The target is an alcohol dehydrogenase from Leptospirillum. The site considered here consists mostly of loops, with a few helical residues, and mixes charged, polar and nonpolar side chains.

Target sequence: MKAYVIDHVADDPGHALRAVEKNPPLPGPGEVRVRMRSASLNFRDLRIFRGQYRPSLPLPLVPLSDGCGIVEAIGDHVREFIPGDRVATTFFQDAPSGGSPASSSRVTLGCERDGVLSEWVTVPASGLVPVPDHLSDSEASTLTCAGLTAWNALMEGDSVRPGEVVLIQGTGGVSIFALQFARLSGCRTIVLSRHDEKLERARKLGASETINIRACPQWEQEVLKRTDGRGVDRVIEVTGGESLPRSLEATRTGGQIQVIGVLSGVESRVSLLPVLMKEIRLRGLLVGDRPMFLRMNRAVEANRLIPVVDRIFSFEEAVEAYRMLDRGAAFGKLVVRIADP

The starting design is a minibinder of 92 residues: GEEAERIRRQIELLQRVAAKNRQPIIDRYIAKGLTREQAEELYEMTLRTFRVLFLIDVVDHGERFTEEKLSQAFRNFARGELFDERRRRGMI

The two are predicted to dock like this:
């Protein structure tokens, strides 16, 4: 079976990743072997091969968490799936029931364990979900991390309500899913980007408003202007760093900031006064669990939502997919086709 | 108990690894164009962030670092993320 592995840490994906031949084991009790069709990239996958995500990586490591494929074989006691079922992988593999996994032990594909950038993967049955029927394999492969993160940020816990204003940073995978889910929920959306062409694409997807942050460096003031001084109800914070103080200014009294990513930095100097005086809630979240995924899939099915796939790369082009992601060139998700239907 | 003792020894190991690597990392940051003050601030931020990830590995995943493995992990971590001008410039 063809696979990619990270066999050492490097700055360039062409040096870190190597194509290999290997055979997947037969599935043990409770396990499922999946013939992979498509996999998608997340920003963390850049940090993983660079040694900037987790101090201890089990090298050599098959990368990527997000995949869609066909069940090929099942081990003993598997009742959830049969051969021929179309499935997507879950990000966390150690939380089979509803609620939180053991709080101190989270295992993800493409980081703690071999991921999905291979022709076959063997995982616990609890590490898979059925795929919405209307989605292509490539579209379904985008749901595992980016889709579920956006769903969790908007819909789980204190969900958005119709008429609320959602500020969305950038046009990457999480951001575009957040745009789609906010629109389905009747929200007004403001999308930030450095690129007019990406903002035009966001408007065509139904963004209510857009701001080019190169043209408007003090974008938090523009957000306040467009909200009549009130601010937004919810911020999808994927940037971190210098963005967070601006997000605090742009957020209304009683609003919330969903802390999801740190593209520009893991630390921020912030004044506590806006947090205190405006009673702003900062909520960290890390993707979501299997029950959330199943809830998201019902909404995707009911609304016939189509994930945005910017480009599909061949298996041999995997390194170029990483490079495109690293350049910030993507709108929505980048996918690697592993096998034809 | 034994688990607490293991974790304590790993924390002490990080302290030694951080101390040994501090000046070489700061020197590298200065060579990339930072002032000494900026480089020292970046180093401390890097160490604080790495410690969070380190404790997740040690406490949550049961990791037992050797000095060599931990030193390499810390140097790899310090090499890139916080200096990436492309990521620092942009919301995407």
């Amino acid at each position: 079976m063809k696979a990619y592995v990270i066999d050492h840490v490097a700055d360039d994906p062409g040096h870190a990743l190597r194509a290999v031949e290997k055979n997947p084991p037969l599935p043990g009790p409770g396990e499922v072997r999946v013939r992979m069709r498509s996999a998608s990239l997340n920003f963390r996958d850049l940090r993983i091969f660079r040694g900037q995500y987790r101090p201890s990586l089990p090298l050599p490591l098959v990368p990527l968490s997000d995949g869609c494929g066909i069940v090929e074989a099942i081990g003993d006691h598997v009742r959830e799936f049969i051969p021929g079922d179309r499935v997507a992988t879950t990000f966390f593999q150690d939380a089979p029931s509803g609620g939180s996994p053991a709080s101190s032990s989270r295992v993800t594909l493409g980081c703690e364990r071999d991921g999905v950038l291979s022709e076959w993967v063997t995982v616990p049955a609890s590490g898979l979900v059925p795929v919405p029927d209307h989605l292509s394999d490539s579209e379904a492969s985008t749901l595992t991390c980016a889709g579920l993160t956006a769903w969790n940020a908007l819909m789980e816990g204190d969900s958005v309500r119709p008429g609320e204003v959602v500020l969305i940073q950038g046009t990457g995978g999480v951001s575009i899913f957040a745009l789609q889910f906010a629109r389905l929920s009747g929200c007004r959306t403001i999308v930030l980007s450095r690129h007019d062409e990406k903002l035009e694409r966001a408007r065509k997807l139904g963004a209510s408003e857009t701001i080019n942050i190169r043209a408007c460096p003090q974008w938090e003031q523009e957000v306040l202007k467009r909200t009549d001084g009130r601010g937004v109800d919810r911020v999808i914070e994927v940037t971190g760093g210098e963005s967070l103080p601006r997000s605090l200014e742009a957020t209304r009294t009683g609003g919330q900031i969903q802390v999801i990513g740190v593209l520009s930095g893991v630390e921020s100097r912030v004044s506590l006064l806006p947090v205190l005086m405006k009673e702003i809630r900062l909520r960290g979240l890390l993707v979501g669990d299997r029950p959330m995924f199943l809830r998201m899939n019902r909404a995707v099915e009911a609304n016939r939502l189509i994930p945005v796939v910017d480009r599909i790369f061949s298996f041999e082009e995997a390194v170029e997919a990483y490079r495109m992601l690293d350049r910030g060139a993507a709108f929505g998700k980048l996918v690697v086709r592993i096998a034809d239907p | 108990g034994e688990e607490a003792e293991r974790i304590r020894r790993q924390i002490e190991l990080l302290q030694r690894v951080a101390a040994k690597n501090r000046q070489p990392i700061i020197d590298r940051y200065i060579a990339k164009g930072l002032t000494r003050e900026q480089a020292e601030e970046l180093y401390e931020m890097t160490l604080r962030t790495f410690r969070v990830l380190f404790l997740i590995d040690v406490v949550d995943h049961g990791e037992r670092f050797t000095e060599e493995k931990l030193s390499q992990a810390f140097r790899n971590f310090a090499r890139g993320e916080l200096f990436d001008e492309r990521r620092r410039r942009g919301m995407i």

All structures and changes in binding described here are computed by a model, not measured.

## Step 1: L53F and D84E

The binder receives L53F in helix 2 and D84E in helix 3, and the predicted effect is strongly positive. L53 rests against the target's P55, whereas the larger phenylalanine also reaches the target's Y53. D84 has no stable partner, but the longer glutamate forms a salt bridge with target R50, despite lying near the like-charged D326.

The binder shifts: its E63 and K69 lose hydrogen bonds to target S56, its D57 gains one, and its E81 and G80 backbone bond to target Q52. This step alone cannot divide the credit, and both replacements are carried forward.

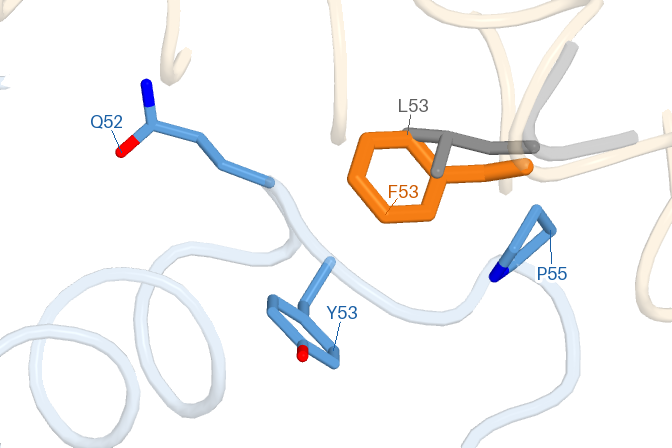
L53F is shown with the old side chain in gray, the new one in orange, and target Q52, Y53 and P55 in blue. Here and below, any dashes link polar atoms that lie close in one sampled model; some don't hold up in repeat predictions, and the text doesn't count them.

## Step 2: F53M and R88S

Combining F53M with R88S in helix 3 has a negative predicted effect. Methionine keeps the contact with target P55 but loses Y53, and serine gives up the arginine's marginal contact with target S264. Reduced packing at position 53 is a plausible cause, though either replacement could contribute. Neither is kept.

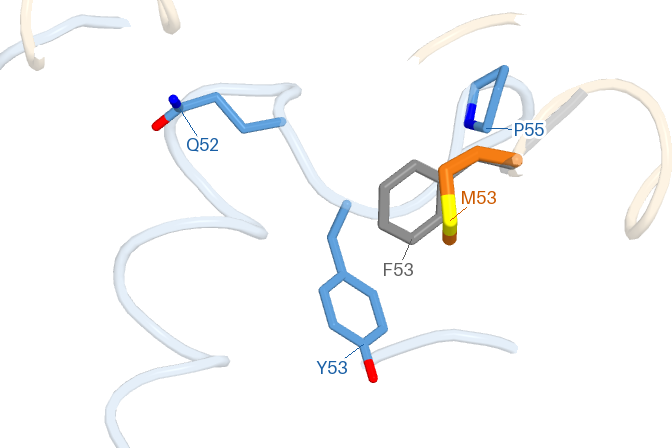
F53M is shown beside target Q52, Y53 and P55.

## Step 3: F83Y

For F83Y in helix 3, the predicted effect is strongly negative. Phenylalanine lies against target D11 and R50, while tyrosine finds no lasting contact. The binder moves, losing the links from its D57, E81 and E84 to target S56, Q52 and R50, respectively. The added hydroxyl may be hard to accommodate in the original arrangement, and F83 stays.

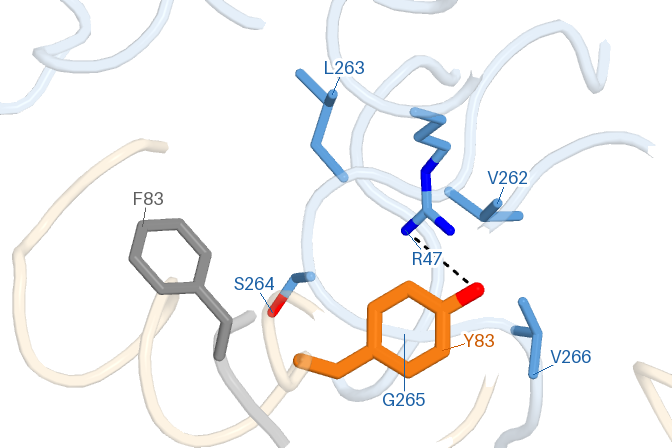
F83Y is shown with the old binder laid onto the new pose, near target R47 and V262 through V266.

## Step 4: F54I and F83L

F54I in helix 2 is paired with F83L, with a strongly negative predicted effect. Beforehand, binder F54 only grazes target P55, and F83 covers target D11 and R50. Afterwards the model cannot place the binder reliably, so there are no new contacts to interpret. Both replacements are dropped.

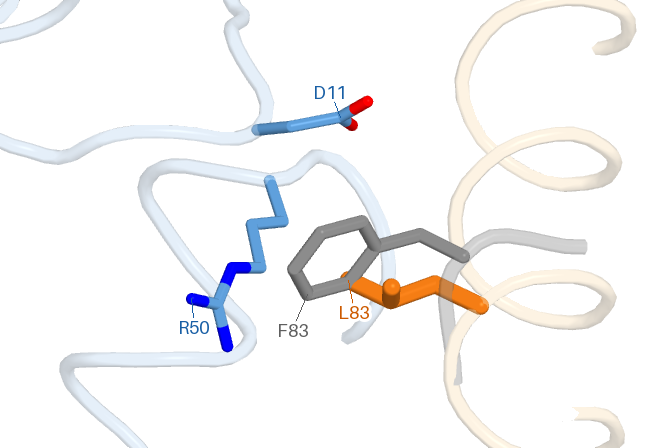
F83L is shown with target D11 and R50.

## Step 5: D60T

The predicted effect of D60T, in helix 2, is positive. Aspartate lies against target R106 and forms a salt bridge with it. Threonine gives up that charge pair but touches both S105 and R106. Its branched side chain may fit this loop well enough to outweigh the lost bridge. T60 joins the best design so far.

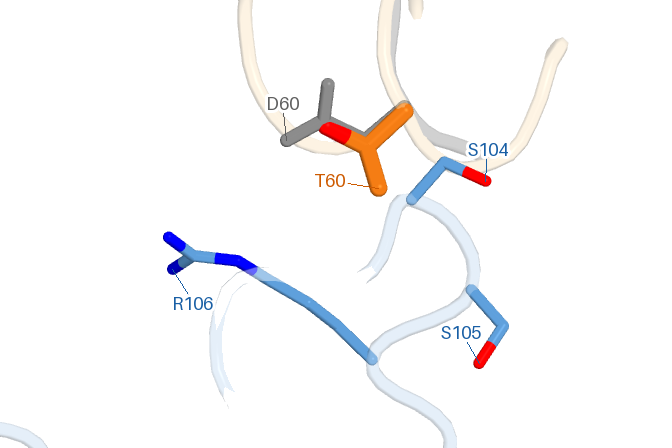
D60T is shown alongside target S104, S105 and R106.

## Step 6: E81Q

E81Q, in helix 3, is essentially neutral in the prediction. Glutamine preserves the hydrogen bond to target Q52 but, being uncharged, loses the salt bridge to R47. Meanwhile, binder R88 settles against target S264. Either the bridge contributes little or the new contact compensates for it. The design retains E81.

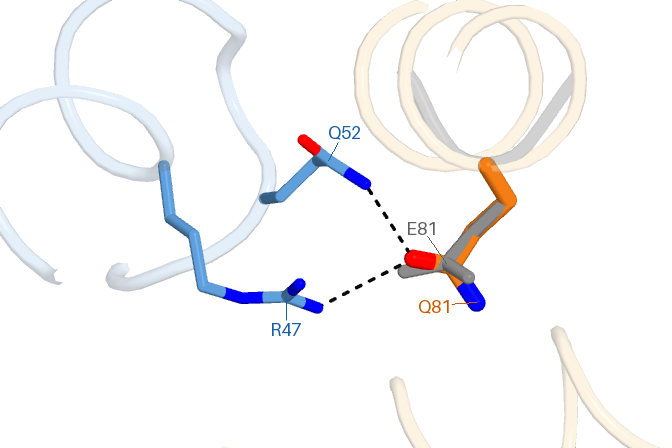
E81Q is shown with target R47 and Q52.

## Step 7: M45W

The helix 2 replacement M45W has a large negative predicted effect. Methionine fits against target V266 and E267, but with tryptophan no dependable arrangement of the complex emerges. A bulky, rigid ring system probably cannot occupy the space that suits a flexible chain. M45 remains.

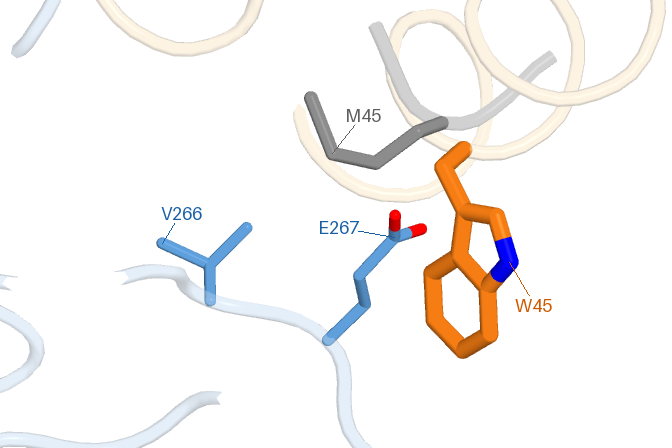
M45W is shown with target V266 and E267.

## Step 8: K69Q

With K69Q in helix 3, the predicted effect is negative. Lysine only brushes target S56, and glutamine has no persistent contact. So small a difference does not readily explain the result. Lysine is kept.

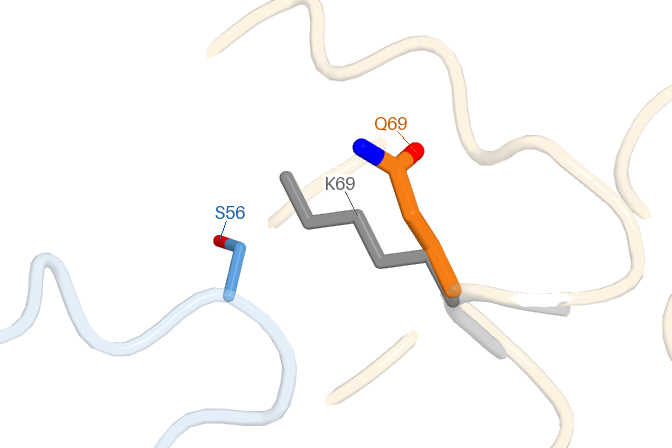
K69Q is shown near target S56.

## Step 9: F54V and R79I

F54V in helix 2 and R79I in helix 3 together give a strongly negative predicted effect. Valine makes fuller contact with target P55 than phenylalanine does, but isoleucine scarcely reaches target D11 and cannot reproduce the arginine's salt bridge to it. Binder E84 also switches from target R50 to R47, moving away from D326. Loss of the D11 bridge is a likely cause, although it is not tested alone. The pair is discarded.

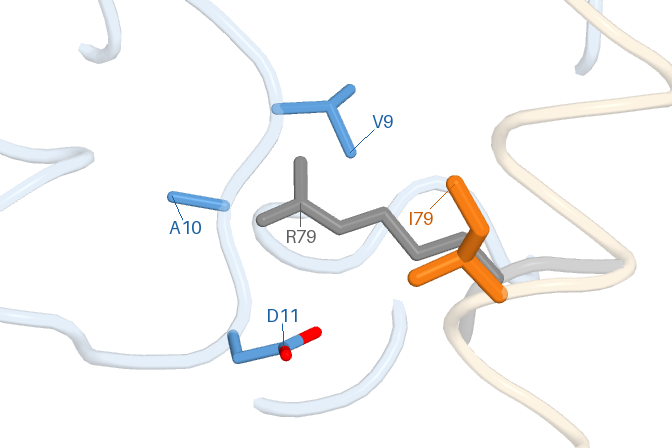
R79I is shown beside target V9, A10 and D11.

## Step 10: E63V

E63V, in the loop between helices 2 and 3, leaves predicted binding about unchanged. Glutamate and valine both rest against target S56, which suggests that this contact does not need a charge. The best design so far keeps E63.

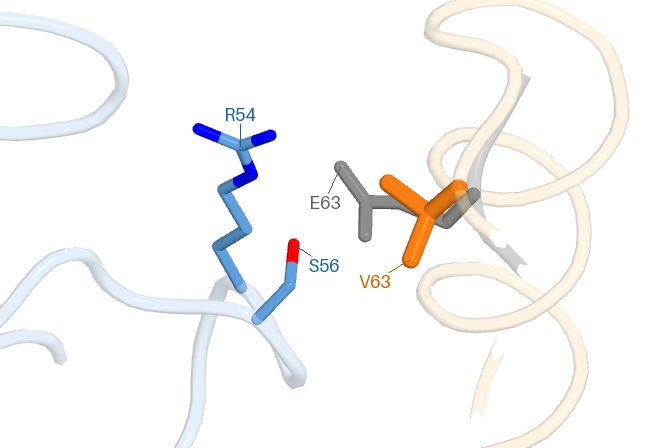
E63V is shown with target R54 and S56.

## Step 11: H61N

The predicted effect of H61N, in helix 2, is strongly negative. Histidine sits among target R54, R106 and E112 and forms a hydrogen bond to the backbone of S105. Asparagine loses that bond and only skims the three side chains.

As the binder shifts, its D57 loses packing against target R54 and a hydrogen bond to S56, and its T60 leaves target R106, although binder E63 gains a bond to S56. The histidine ring appears to hold this part of the helix in place, and it is retained.

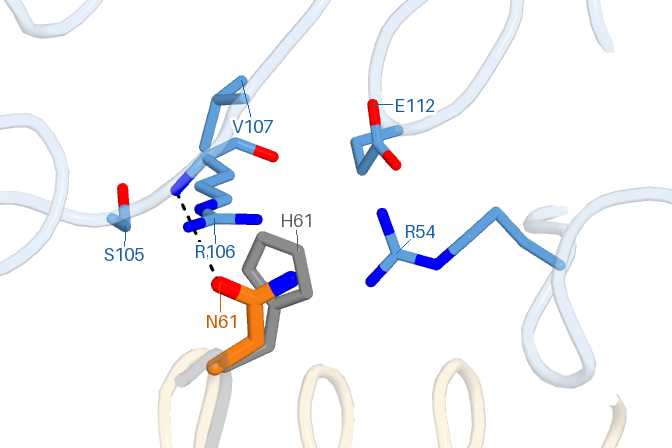
H61N is shown among target R54, S105, R106, V107 and E112.

## Step 12: N76D

N76D in helix 3 produces a large negative predicted effect. Both side chains touch target V9, but the binder repositions. Its E81 loses target R47 and Q52, and its D57 loses the hydrogen bond to target S56. New contacts from binder E63, F83 and R86 do not make up the difference. A negative charge may be poorly tolerated beside the nonpolar V9, in a target loop that also carries D11. N76 stays.

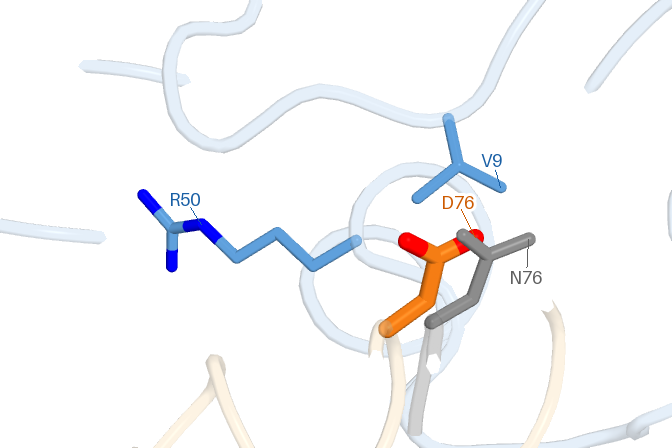
N76D is shown with target V9 and R50.

## Step 13: F53L

F53L restores the starting leucine in helix 2, and the predicted effect is negative. Both residues contact target Y53 and P55 here, so the difference may lie in how well a flat aromatic face fits against those two rings. This single replacement supports a contribution from F53 in step 1, while leaving the share of D84E unknown. F53 is kept.

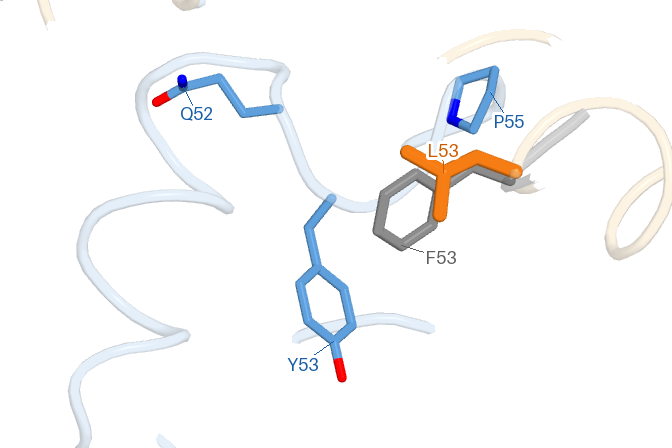
F53L is shown beside target Q52, Y53 and P55.

## Step 14: F50N

For F50N in helix 2, the predicted effect is strongly negative. Phenylalanine presses against target P55, which the smaller, polar asparagine hardly reaches. Binder H61 and E63 gain hydrogen bonds to target R54 and S56, and binder R79 meets target A10, but these apparently cannot replace the nonpolar cover over the proline. The replacement is dropped.

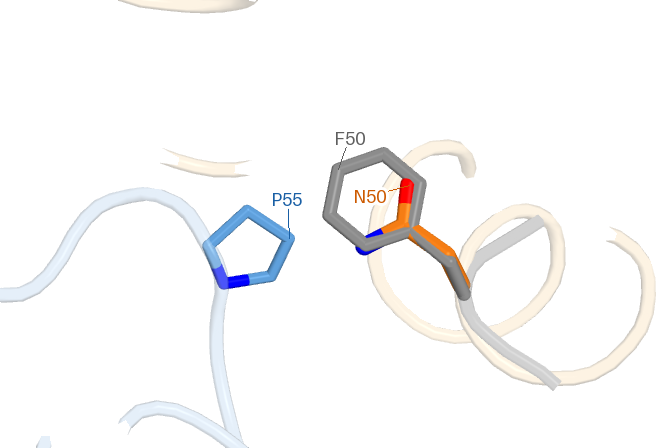
F50N is shown with target P55.

## Step 15: G80A

G80A, in helix 3, has a positive predicted effect. Glycine offers a backbone hydrogen bond to target Q52, whereas alanine nestles against R50 and Q52. Binder R79 gains contact with target A10 and a hydrogen bond to the R50 backbone. Binder E84 moves its salt bridge from target R50 to R47 and leaves the like-charged D326. The methyl group plausibly fills a small gap, and alanine also favors helix formation more than glycine does. A80 is carried forward.

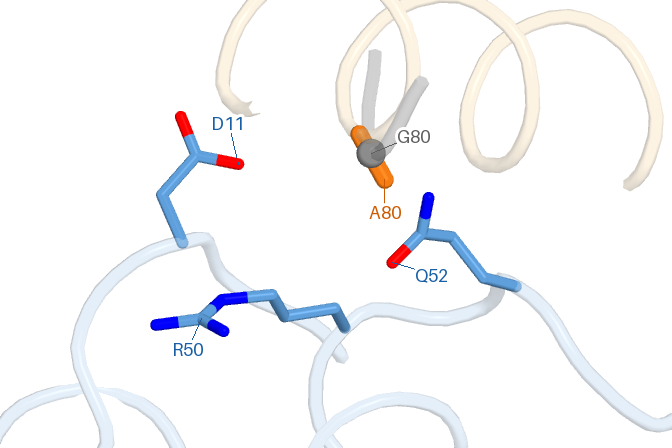
G80A is shown with target D11, R50 and Q52.

## What the target wants from a binder

The best design overall carries L53F, D60T, G80A and D84E. Its predicted binding is far better than that of the starting design, and its interface is modelled with confidence.

Final sequence: GEEAERIRRQIELLQRVAAKNRQPIIDRYIAKGLTREQAEELYEMTLRTFRVFFLIDVVTHGERFTEEKLSQAFRNFARAELFEERRRRGMI

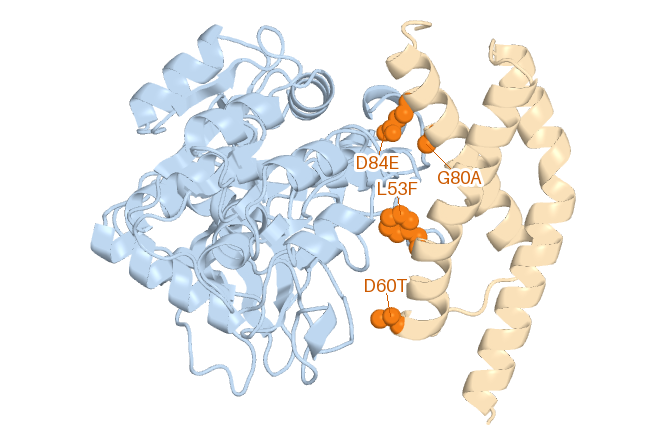
The final complex is shown with the target in pale blue, the binder in pale orange, and side chains that differ from the start as orange spheres.

On binder helix 2, the predictions favor aromatic cover for the target's P55, supplied by F50 and F53, with F53 also meeting target Y53. They prefer threonine to aspartate at binder position 60 and histidine to asparagine at 61, both facing target S105 and R106. A flexible methionine at 45 suits target V266 and E267. Binder D57 ties into target R54 and S56, though it is never itself replaced.

On helix 3, the predictions favor neutral asparagine at 76, a small methyl side chain at 80, and phenylalanine at 83 against target D11 and R50. Arginine at 79, paired with target D11, and glutamate at 84, paired with a target arginine, also appear useful, but the evidence comes only from double replacements. Lysine is preferred to glutamine at 69 for unclear reasons, while the charges at 63 and 81 each seem dispensable.

The predictions argue against tryptophan at 45, a hydroxyl on the ring at 83, a negative charge at 76, and smaller nonaromatic side chains at 50, 53 or 61.